# Designing a minibinder for UPF0225 protein Kalk_03900

The starting design is a helical, 93-residue minibinder that rests its third helix against the bacterial UPF0225 protein Kalk_03900.

Target: MTELCPCGSGDSYQQCCGSYHQGNATPTTAEQLMRSRYSAFARKLPVYLLETLHPSKRAPDELAKLEQSVAQGRWLGLKIISCRDGLADQDTGYVAFKASHEDASQQTVLEENSRFIKENNRWYYVDGVLAPHKPPGRNDACWCGSGKKYKKCHG

Starting design: PSEEEKQKRINKIAKEAQKLLIKLYAKKESEGKQEKEAEKMYKIFKAQMRDILPDLSDKELEEKSKVRFEHSNRIAKILGKIQLAKEEAKENQ

A model of the two together, with the target as the first chain:
């Protein structure tokens, strides 16, 4: 069975994010973790999403929230826009991406700059900042919090 | 047996181990006792892995078994702690 990975890497699911989901490998960069979490949403794997969420962000009802989240609609694609840090020898990283979602025949694009940290040699998702509906002006600070002008960051 | 069939068998024994580990971590016991019980479960899991992958070297078998079991163990700790917290909340109602 050769099903392509939902994350858009071009590899089969089993050789890409499936290896992380099945516990045969562990993401070594923030981008790898981000891709694996996107694929877990697409494949409806809420336990993987809980396990890779930073422990400090796990509310008592977090699993139930994740179960409801993955049940809604379907994910159509992922595009990584940029990465800041998050390399294998680092412990903080940011991944900005666009993810397309369809629910009730309505398509939307979610754009987020997600923050990741590595603790005990494992990467975790911490939180993220969503891109605003109305983009900033070209010379305004970027919505992601980098301190760069929008035209030089996510514009 | 095909590599796909071997992987399906590995996934099955890992799911079985995970269920037992969840029950282990859902108990009010010391982390030391839980670690000792999990180690016993790992030895059983590794023996099952040997049955599925008889031709691997001892080093290869240990590496594969440890990686897969640790995955199940991490998940079971999370799910077991959630189950225990829910039971404690009921006791305090």
């Amino acid at each position: 069975m050769t099903e392509l990975c939902p994350c858009g890497s071009g590899d089969s699911y089993q050789q890409c994010c499936g290896s992380y989901h099945q516990g045969n490998a562990t993401p070594t960069t923030a981008e790898q973790l981000m891709r694996s979490r996107y694929s877990a949403f697409a494949r409806k794997l809420p336990v993987y999403l809980l396990e890779t969420l930073h422990p400090s962000k796990r509310a008592p009802d977090e699993l139930a929230k994740l179960e409801q989240s993955v049940a809604q609609g379907r994910w159509l694609g992922l595009k990584i826009i940029s990465c800041r840090d998050g390399l294998a020898d680092q412990d903080t990283g940011y991944v900005a991406f666009k993810a397309s979602h369809e629910d009730a025949s309505q398509q939307t694009v979610l754009e987020e700059n997600s923050r990741f940290i590595k603790e005990n040699n494992r990467w975790y998702y911490v939180d993220g900042v969503l891109a605003p509906h109305k983009p900033p002006g070209r010379n305004d600070a970027c919505w992601c919090g980098s301190g760069k002008k929008y035209k030089k960051c996510h514009g | 047996p095909s590599e796909e069939e071997k992987q399906k068998r590995i996934n099955k024994i890992a799911k079985e181990a995970q269920k037992l580990l969840i029950k282990l971590y859902a108990k009010k016991e010391s982390e030391g006792k839980q670690e000792k019980e999990a180690e016993k479960m790992y030895k059983i899991f590794k023996a099952q892995m040997r049955d599925i992958l008889p031709d691997l070297s001892d080093k290869e078998l240990e590496e594969k078994s440890k990686v897969r079991f640790e995955h199940s163990n991490r998940i079971a700790k999370i799910l077991g702690k959630i189950q225990l917290a829910k039971e404690e909340a009921k006791e305090n109602q």

Binder Arg68 hydrogen-bonds to the backbone of target Gln22, and binder His71 lies against the adjoining loop at Gly23. Further along, binder Arg74, Ile75 and Ile78 meet a helical target patch comprising Val47, Leu50 and Glu51.

Every structure and binding outcome here is computed, not measured. Each mutant is compared with its parent, the best design so far, and all substitutions are in the binder.

## 1. p.Val67Pro

Val67, in helix 3, grazes target Gly23. Could proline weaken the predicted interaction?

Result: Unlikely; it should stay similar, and the parent is kept. Pro67 makes no lasting target contact, while binder Arg68 gains a hydrogen bond to target Asn24. Valine probably contributes little that can be lost.

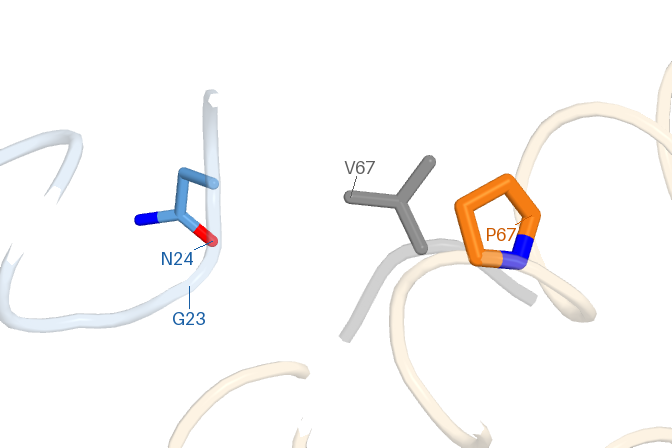
The p.Val67Pro site near Gly23 and Asn24, with the old side chain gray, the new one orange and target residues blue. In every panel, a dashed line is a polar contact in that particular model; the text follows the consensus of the predictions, so the two can differ.

## 2. p.Arg68Ile, p.Arg74Val, p.Ile78Tyr

Arg68 bonds to target Gln22, Arg74 forms a salt bridge with target Glu51, and Ile78 touches target Leu50 and Glu51. Is this mutant a predicted upgrade or downgrade?

Result: A large downgrade. It cannot be placed reliably on the target. Losing both arginines' polar contacts is a plausible cause, though the bulky tyrosine may contribute.

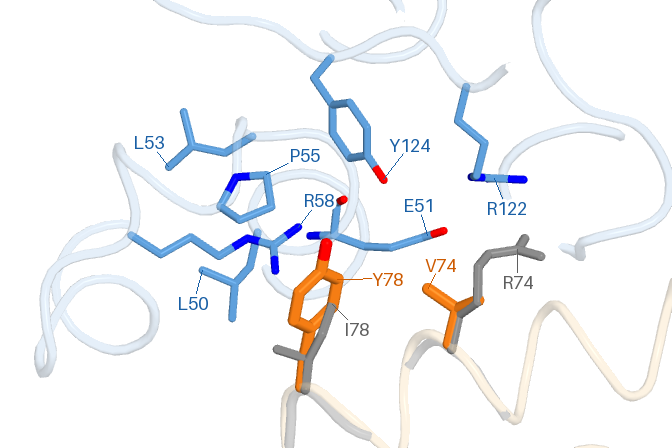
Substitutions p.Ile78Tyr and p.Arg74Val, laid onto the parent's pose near target Leu50, Glu51, Arg58 and Arg122.

## 3. p.Gln7Ala, p.Ile75Trp

Gln7, in helix 1, brushes target Gln22 and Asn24; Ile75 nestles against target Val47 and Glu51. Is modelled binding preserved, improved or reduced?

Result: Greatly reduced. No dependable binding arrangement emerges. Tryptophan may be too large for isoleucine's place, but its effect is not separated from alanine's.

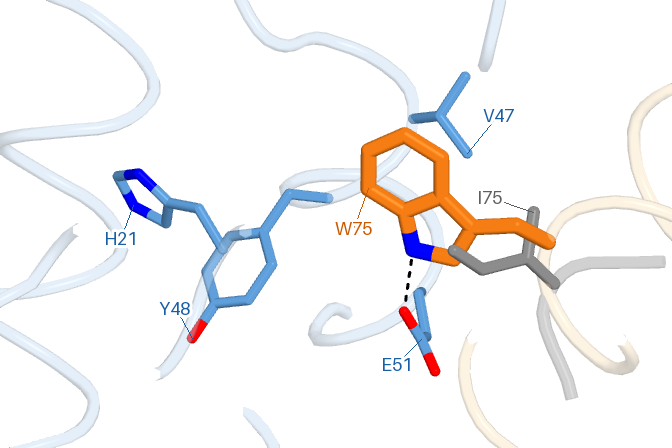
The p.Ile75Trp site with target His21, Val47, Tyr48 and Glu51.

## 4. p.Gln7Leu, p.Arg74Glu, p.Ile78Glu

Gln7 skims target Gln22 and Asn24, while Arg74 and Ile78 both meet target Glu51. Do these substitutions help or hurt predicted binding?

Result: They hurt badly. The binder's placement becomes uncertain. Two new negative charges near Glu51 would probably turn attraction into repulsion, whatever Leu7 contributes.

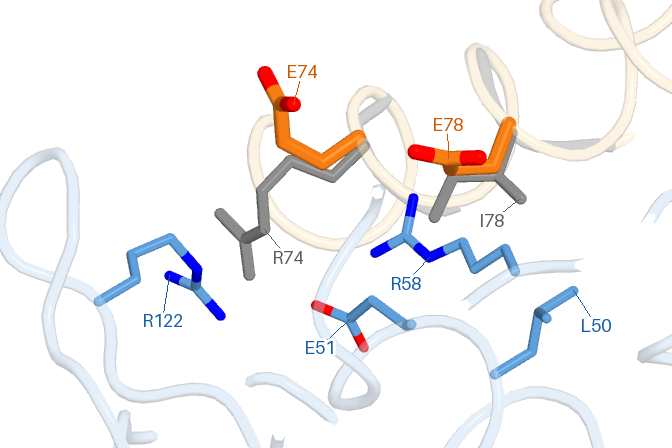
Substitutions p.Arg74Glu and p.Ile78Glu, laid onto the parent's pose near target Leu50, Glu51, Arg58 and Arg122.

## 5. p.Ile75His

Ile75 offers a branched, nonpolar surface to target Val47 and Glu51. Does histidine reduce computed binding?

Result: Yes, it reduces it. New contacts cannot be assigned with confidence. As the only substitution, it suggests that a polar ring is a poorer partner for Val47 than isoleucine.

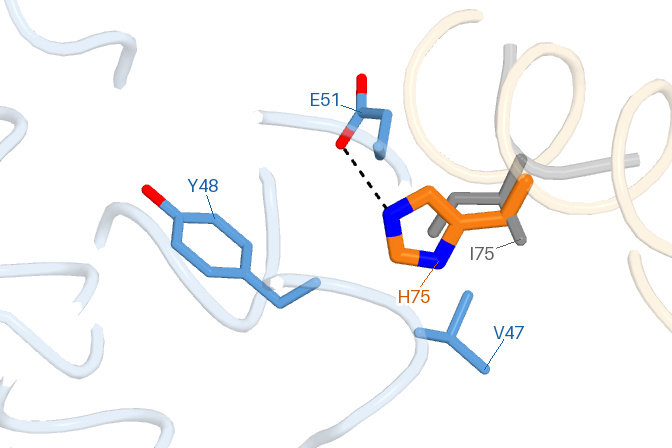
The p.Ile75His site with target Val47, Tyr48 and Glu51.

## 6. p.Asn11Ser, p.Arg74Trp

Asn11, in helix 1, just reaches target Gln22. Arg74 pairs with target Glu51 and leans against the similarly charged target Arg122. Could these substitutions weaken the interaction?

Result: Yes, they are predicted to weaken it greatly. No trustworthy complex emerges. Tryptophan would relieve repulsion from Arg122, but losing the salt bridge may cost more. Serine's share is unknown.

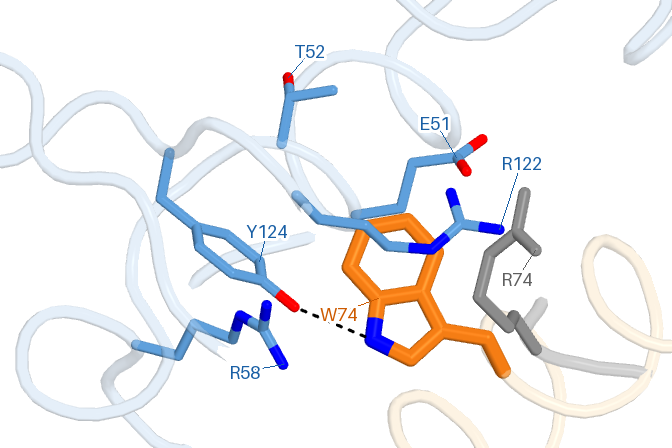
The p.Arg74Trp site with target Glu51, Thr52, Arg58, Arg122 and Tyr124.

## 7. p.Ile75Tyr

Tyrosine replaces the isoleucine lying against target Val47 and Glu51. For predicted binding, is this an upgrade or a downgrade?

Result: A downgrade. The interface is left undefined. Together with histidine and tryptophan, this suggests that the site accommodates aromatic rings poorly.

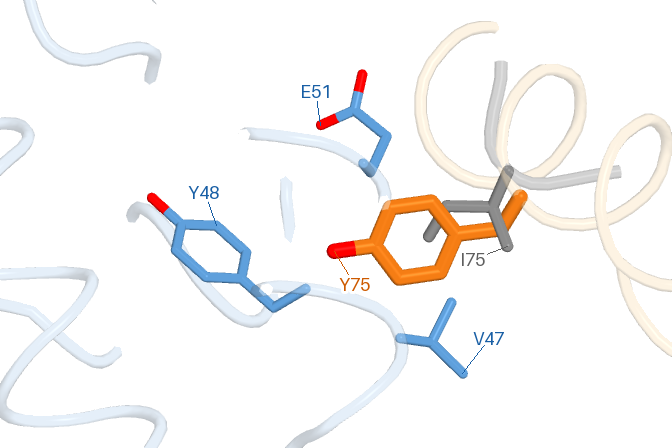
The p.Ile75Tyr site with target Val47, Tyr48 and Glu51.

## 8. p.Gln7Glu

Gln7 makes only glancing contact with target Gln22 and Asn24. Is modelled binding preserved, improved or reduced with glutamate?

Result: Improved, and this mutant becomes the parent. Glu7 hydrogen-bonds to target Asn24. Glutamate has glutamine's reach but is a stronger hydrogen-bond acceptor, which probably helps helix 1 hold the target loop.

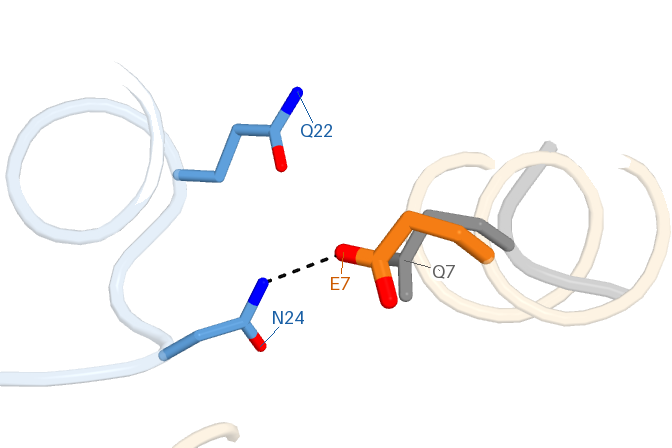
The p.Gln7Glu site with target Gln22 and Asn24.

## 9. p.Glu7Met, p.Ile75Leu, p.Ile78Val

Glu7 bonds to target Asn24. Ile75 touches target Val47 and Glu51, and Ile78 touches target Leu50, Glu51 and Arg58. Do these substitutions help or hurt predicted binding?

Result: They hurt severely. The mutant has no reliable position on the target. Methionine removes the carboxylate that bonds to Asn24, and reshaping both isoleucines may loosen the packing; these effects cannot be separated.

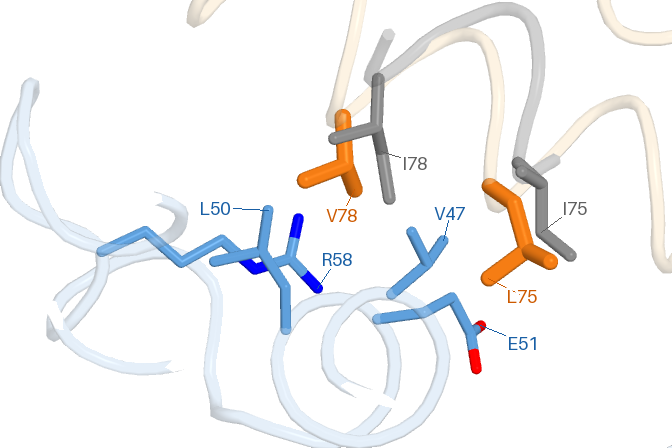
Substitutions p.Ile78Val and p.Ile75Leu with target Val47, Leu50, Glu51 and Arg58.

## 10. p.Leu20Lys, p.Ile78Leu

Leu20, in helix 1, has no consistent target partner, while Ile78 meets target Leu50, Glu51 and Arg58. Does this pair reduce computed binding?

Result: No, binding is expected to hold about level, and the parent stays. Lys20 also lacks a partner, and Leu78 retains only Glu51. The contacts with Leu50 and Arg58 therefore seem dispensable here.

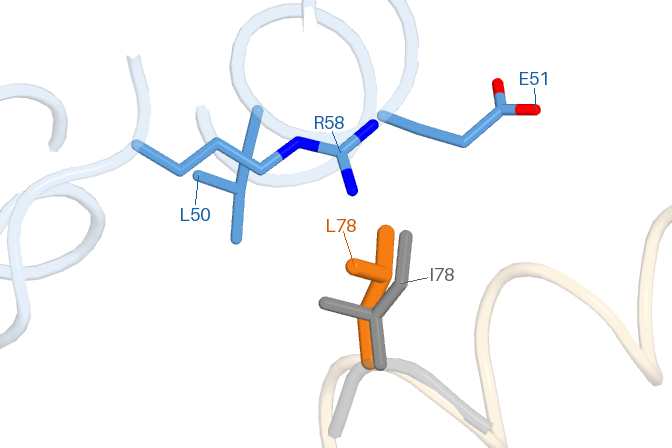
The p.Ile78Leu site with target Leu50, Glu51 and Arg58.

## 11. p.Val67Met, p.Ile78Leu, p.Glu91Lys

Val67 grazes target Gly23 and Asn24, and Ile78 meets target Leu50, Glu51 and Arg58. Glu91, late in helix 3, has no stable target contact. Could these substitutions weaken the interaction?

Result: Unlikely; they are predicted to strengthen it greatly, and all three enter the parent. Met67 rests against target Asn24, Leu78 touches target Glu51 and Arg58, and Lys91 remains unengaged. Binder His71 gains a hydrogen bond to the backbone of target His21.

Methionine's flexible reach may seat the helix better against the loop. Leu78 appeared in mutant 10 without a net gain, but no mutant isolates Met67 or Lys91, so the credit belongs to the set.

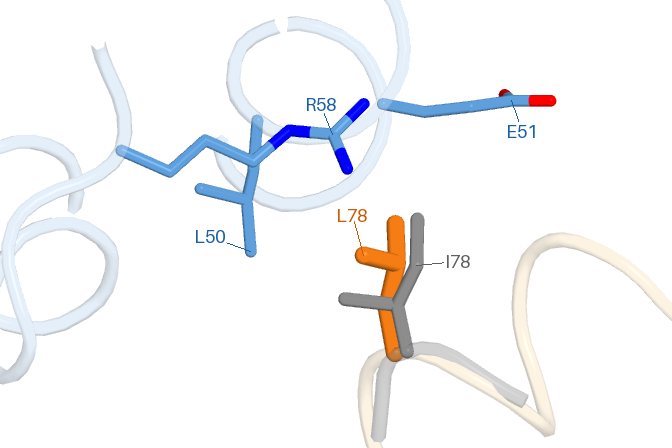
The p.Ile78Leu site in this mutant, beside target Leu50, Glu51 and Arg58.

## 12. p.Glu7Tyr, p.Arg68His, p.Arg74Ile

Glu7 and Arg68 both hydrogen-bond to target Asn24. Arg68 also engages target Gln22 and Gly23, and Arg74 pairs with target Glu51. Is this mutant a predicted upgrade or downgrade?

Result: A steep downgrade. How it would sit is unclear. Replacing three charged side chains probably disrupts polar contacts at both the target loop and the helical patch.

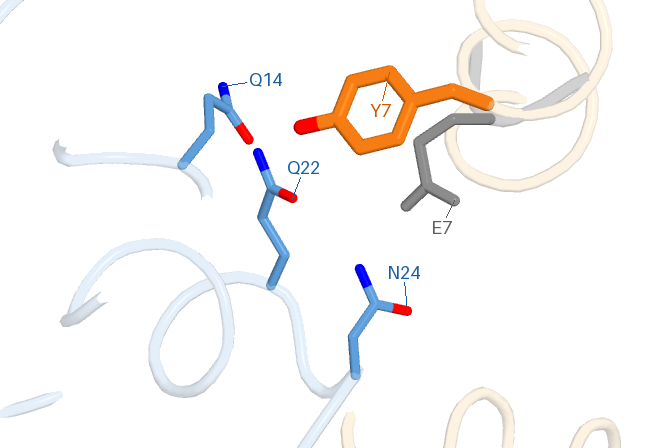
Substitution p.Glu7Tyr, laid onto the parent's pose near target Gln14, Gln22 and Asn24.

## 13. p.Ala47Lys, p.Ala89Lys

Neither binder Ala47, in helix 2, nor Ala89, in helix 3, keeps contact with the target. Is modelled binding preserved, improved or reduced with two lysines?

Result: Improved, and both join the parent. Neither lysine gains a lasting target partner, so the contacts do not explain the gain.

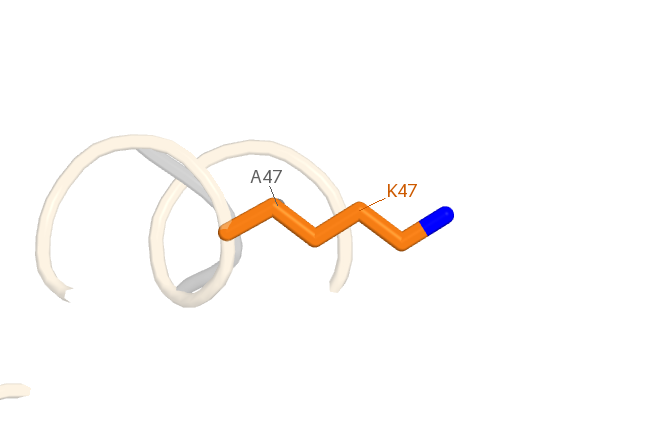
The p.Ala47Lys site, with no target residue close enough to draw.

## 14. p.Glu7Pro, p.Arg74Lys

Glu7 bonds to target Asn24, while Arg74 bridges to target Glu51 and lies against target Arg122. Does this pair help or hurt predicted binding?

Result: It hurts greatly. The modelled arrangement is unreliable. Proline removes the side-chain hydrogen bond and may distort helix 1. Lysine keeps the positive charge but lacks arginine's broad, flat tip. Either could be responsible.

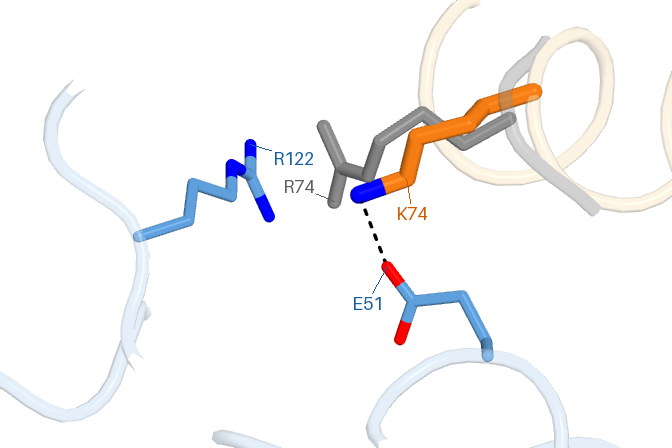
The p.Arg74Lys site with target Glu51 and Arg122.

## 15. p.Met67Trp

Met67 lies against Asn24 in the target loop. Does tryptophan reduce computed binding?

Result: Yes, it reduces it sharply. Trp67 touches target Thr26 instead. Binder Arg68 loses its packing against target Asn24, and binder His71 loses both its bond to target His21 and its contact with target Gln22. The large, rigid ring apparently unsettles its neighbors' fit.

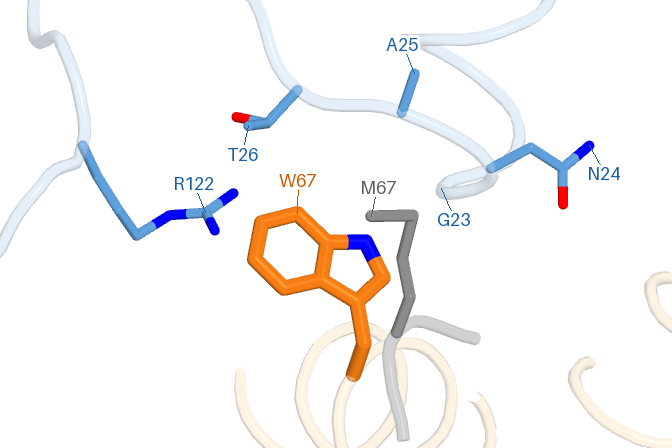
The p.Met67Trp site with target Gly23, Asn24, Ala25, Thr26 and Arg122.

## The final design and what the target wants

Mutant 13 is the best overall, with far better predicted binding than the start and a confidently modelled interface. It carries p.Gln7Glu, p.Ala47Lys, p.Val67Met, p.Ile78Leu, p.Ala89Lys and p.Glu91Lys.

Final design: PSEEEKEKRINKIAKEAQKLLIKLYAKKESEGKQEKEAEKMYKIFKKQMRDILPDLSDKELEEKSKMRFEHSNRIAKLLGKIQLAKEEKKKNQ

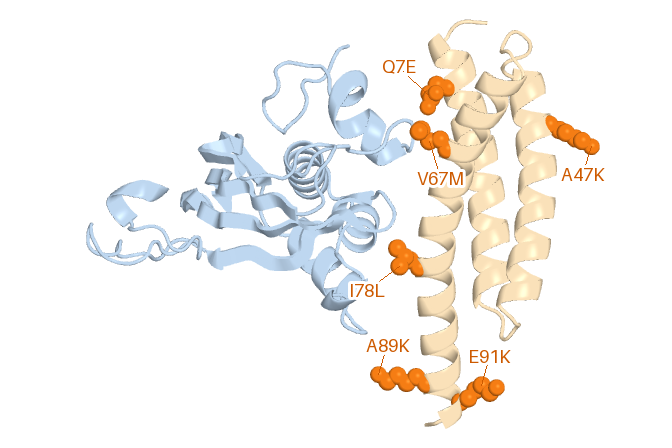
The whole final complex, with the target pale blue, the binder pale orange and side chains that differ from the start as orange spheres.

Along target His21 to Asn24, the predictions favor hydrogen-bonding partners: binder Glu7 for Asn24, Arg68 for Asn24 and the Gln22 backbone, and His71 for the His21 backbone. A flexible, nonpolar Met67 fits alongside them.

On the target's helical surface, they favor binder Arg74 opposite Glu51, followed by aliphatic side chains: Ile75 against target Val47, leucine or isoleucine at 78 against Glu51, and Ile82 against target Leu63. Lysines at binder positions 47, 89 and 91 accompany predicted gains without an evident interface role.

The predictions argue against aromatic rings at binder position 75 and tryptophan at 67. They also disfavor every mutant that replaces Glu7, Arg68 or Arg74, although those replacements always come with other substitutions, so their individual costs remain unknown.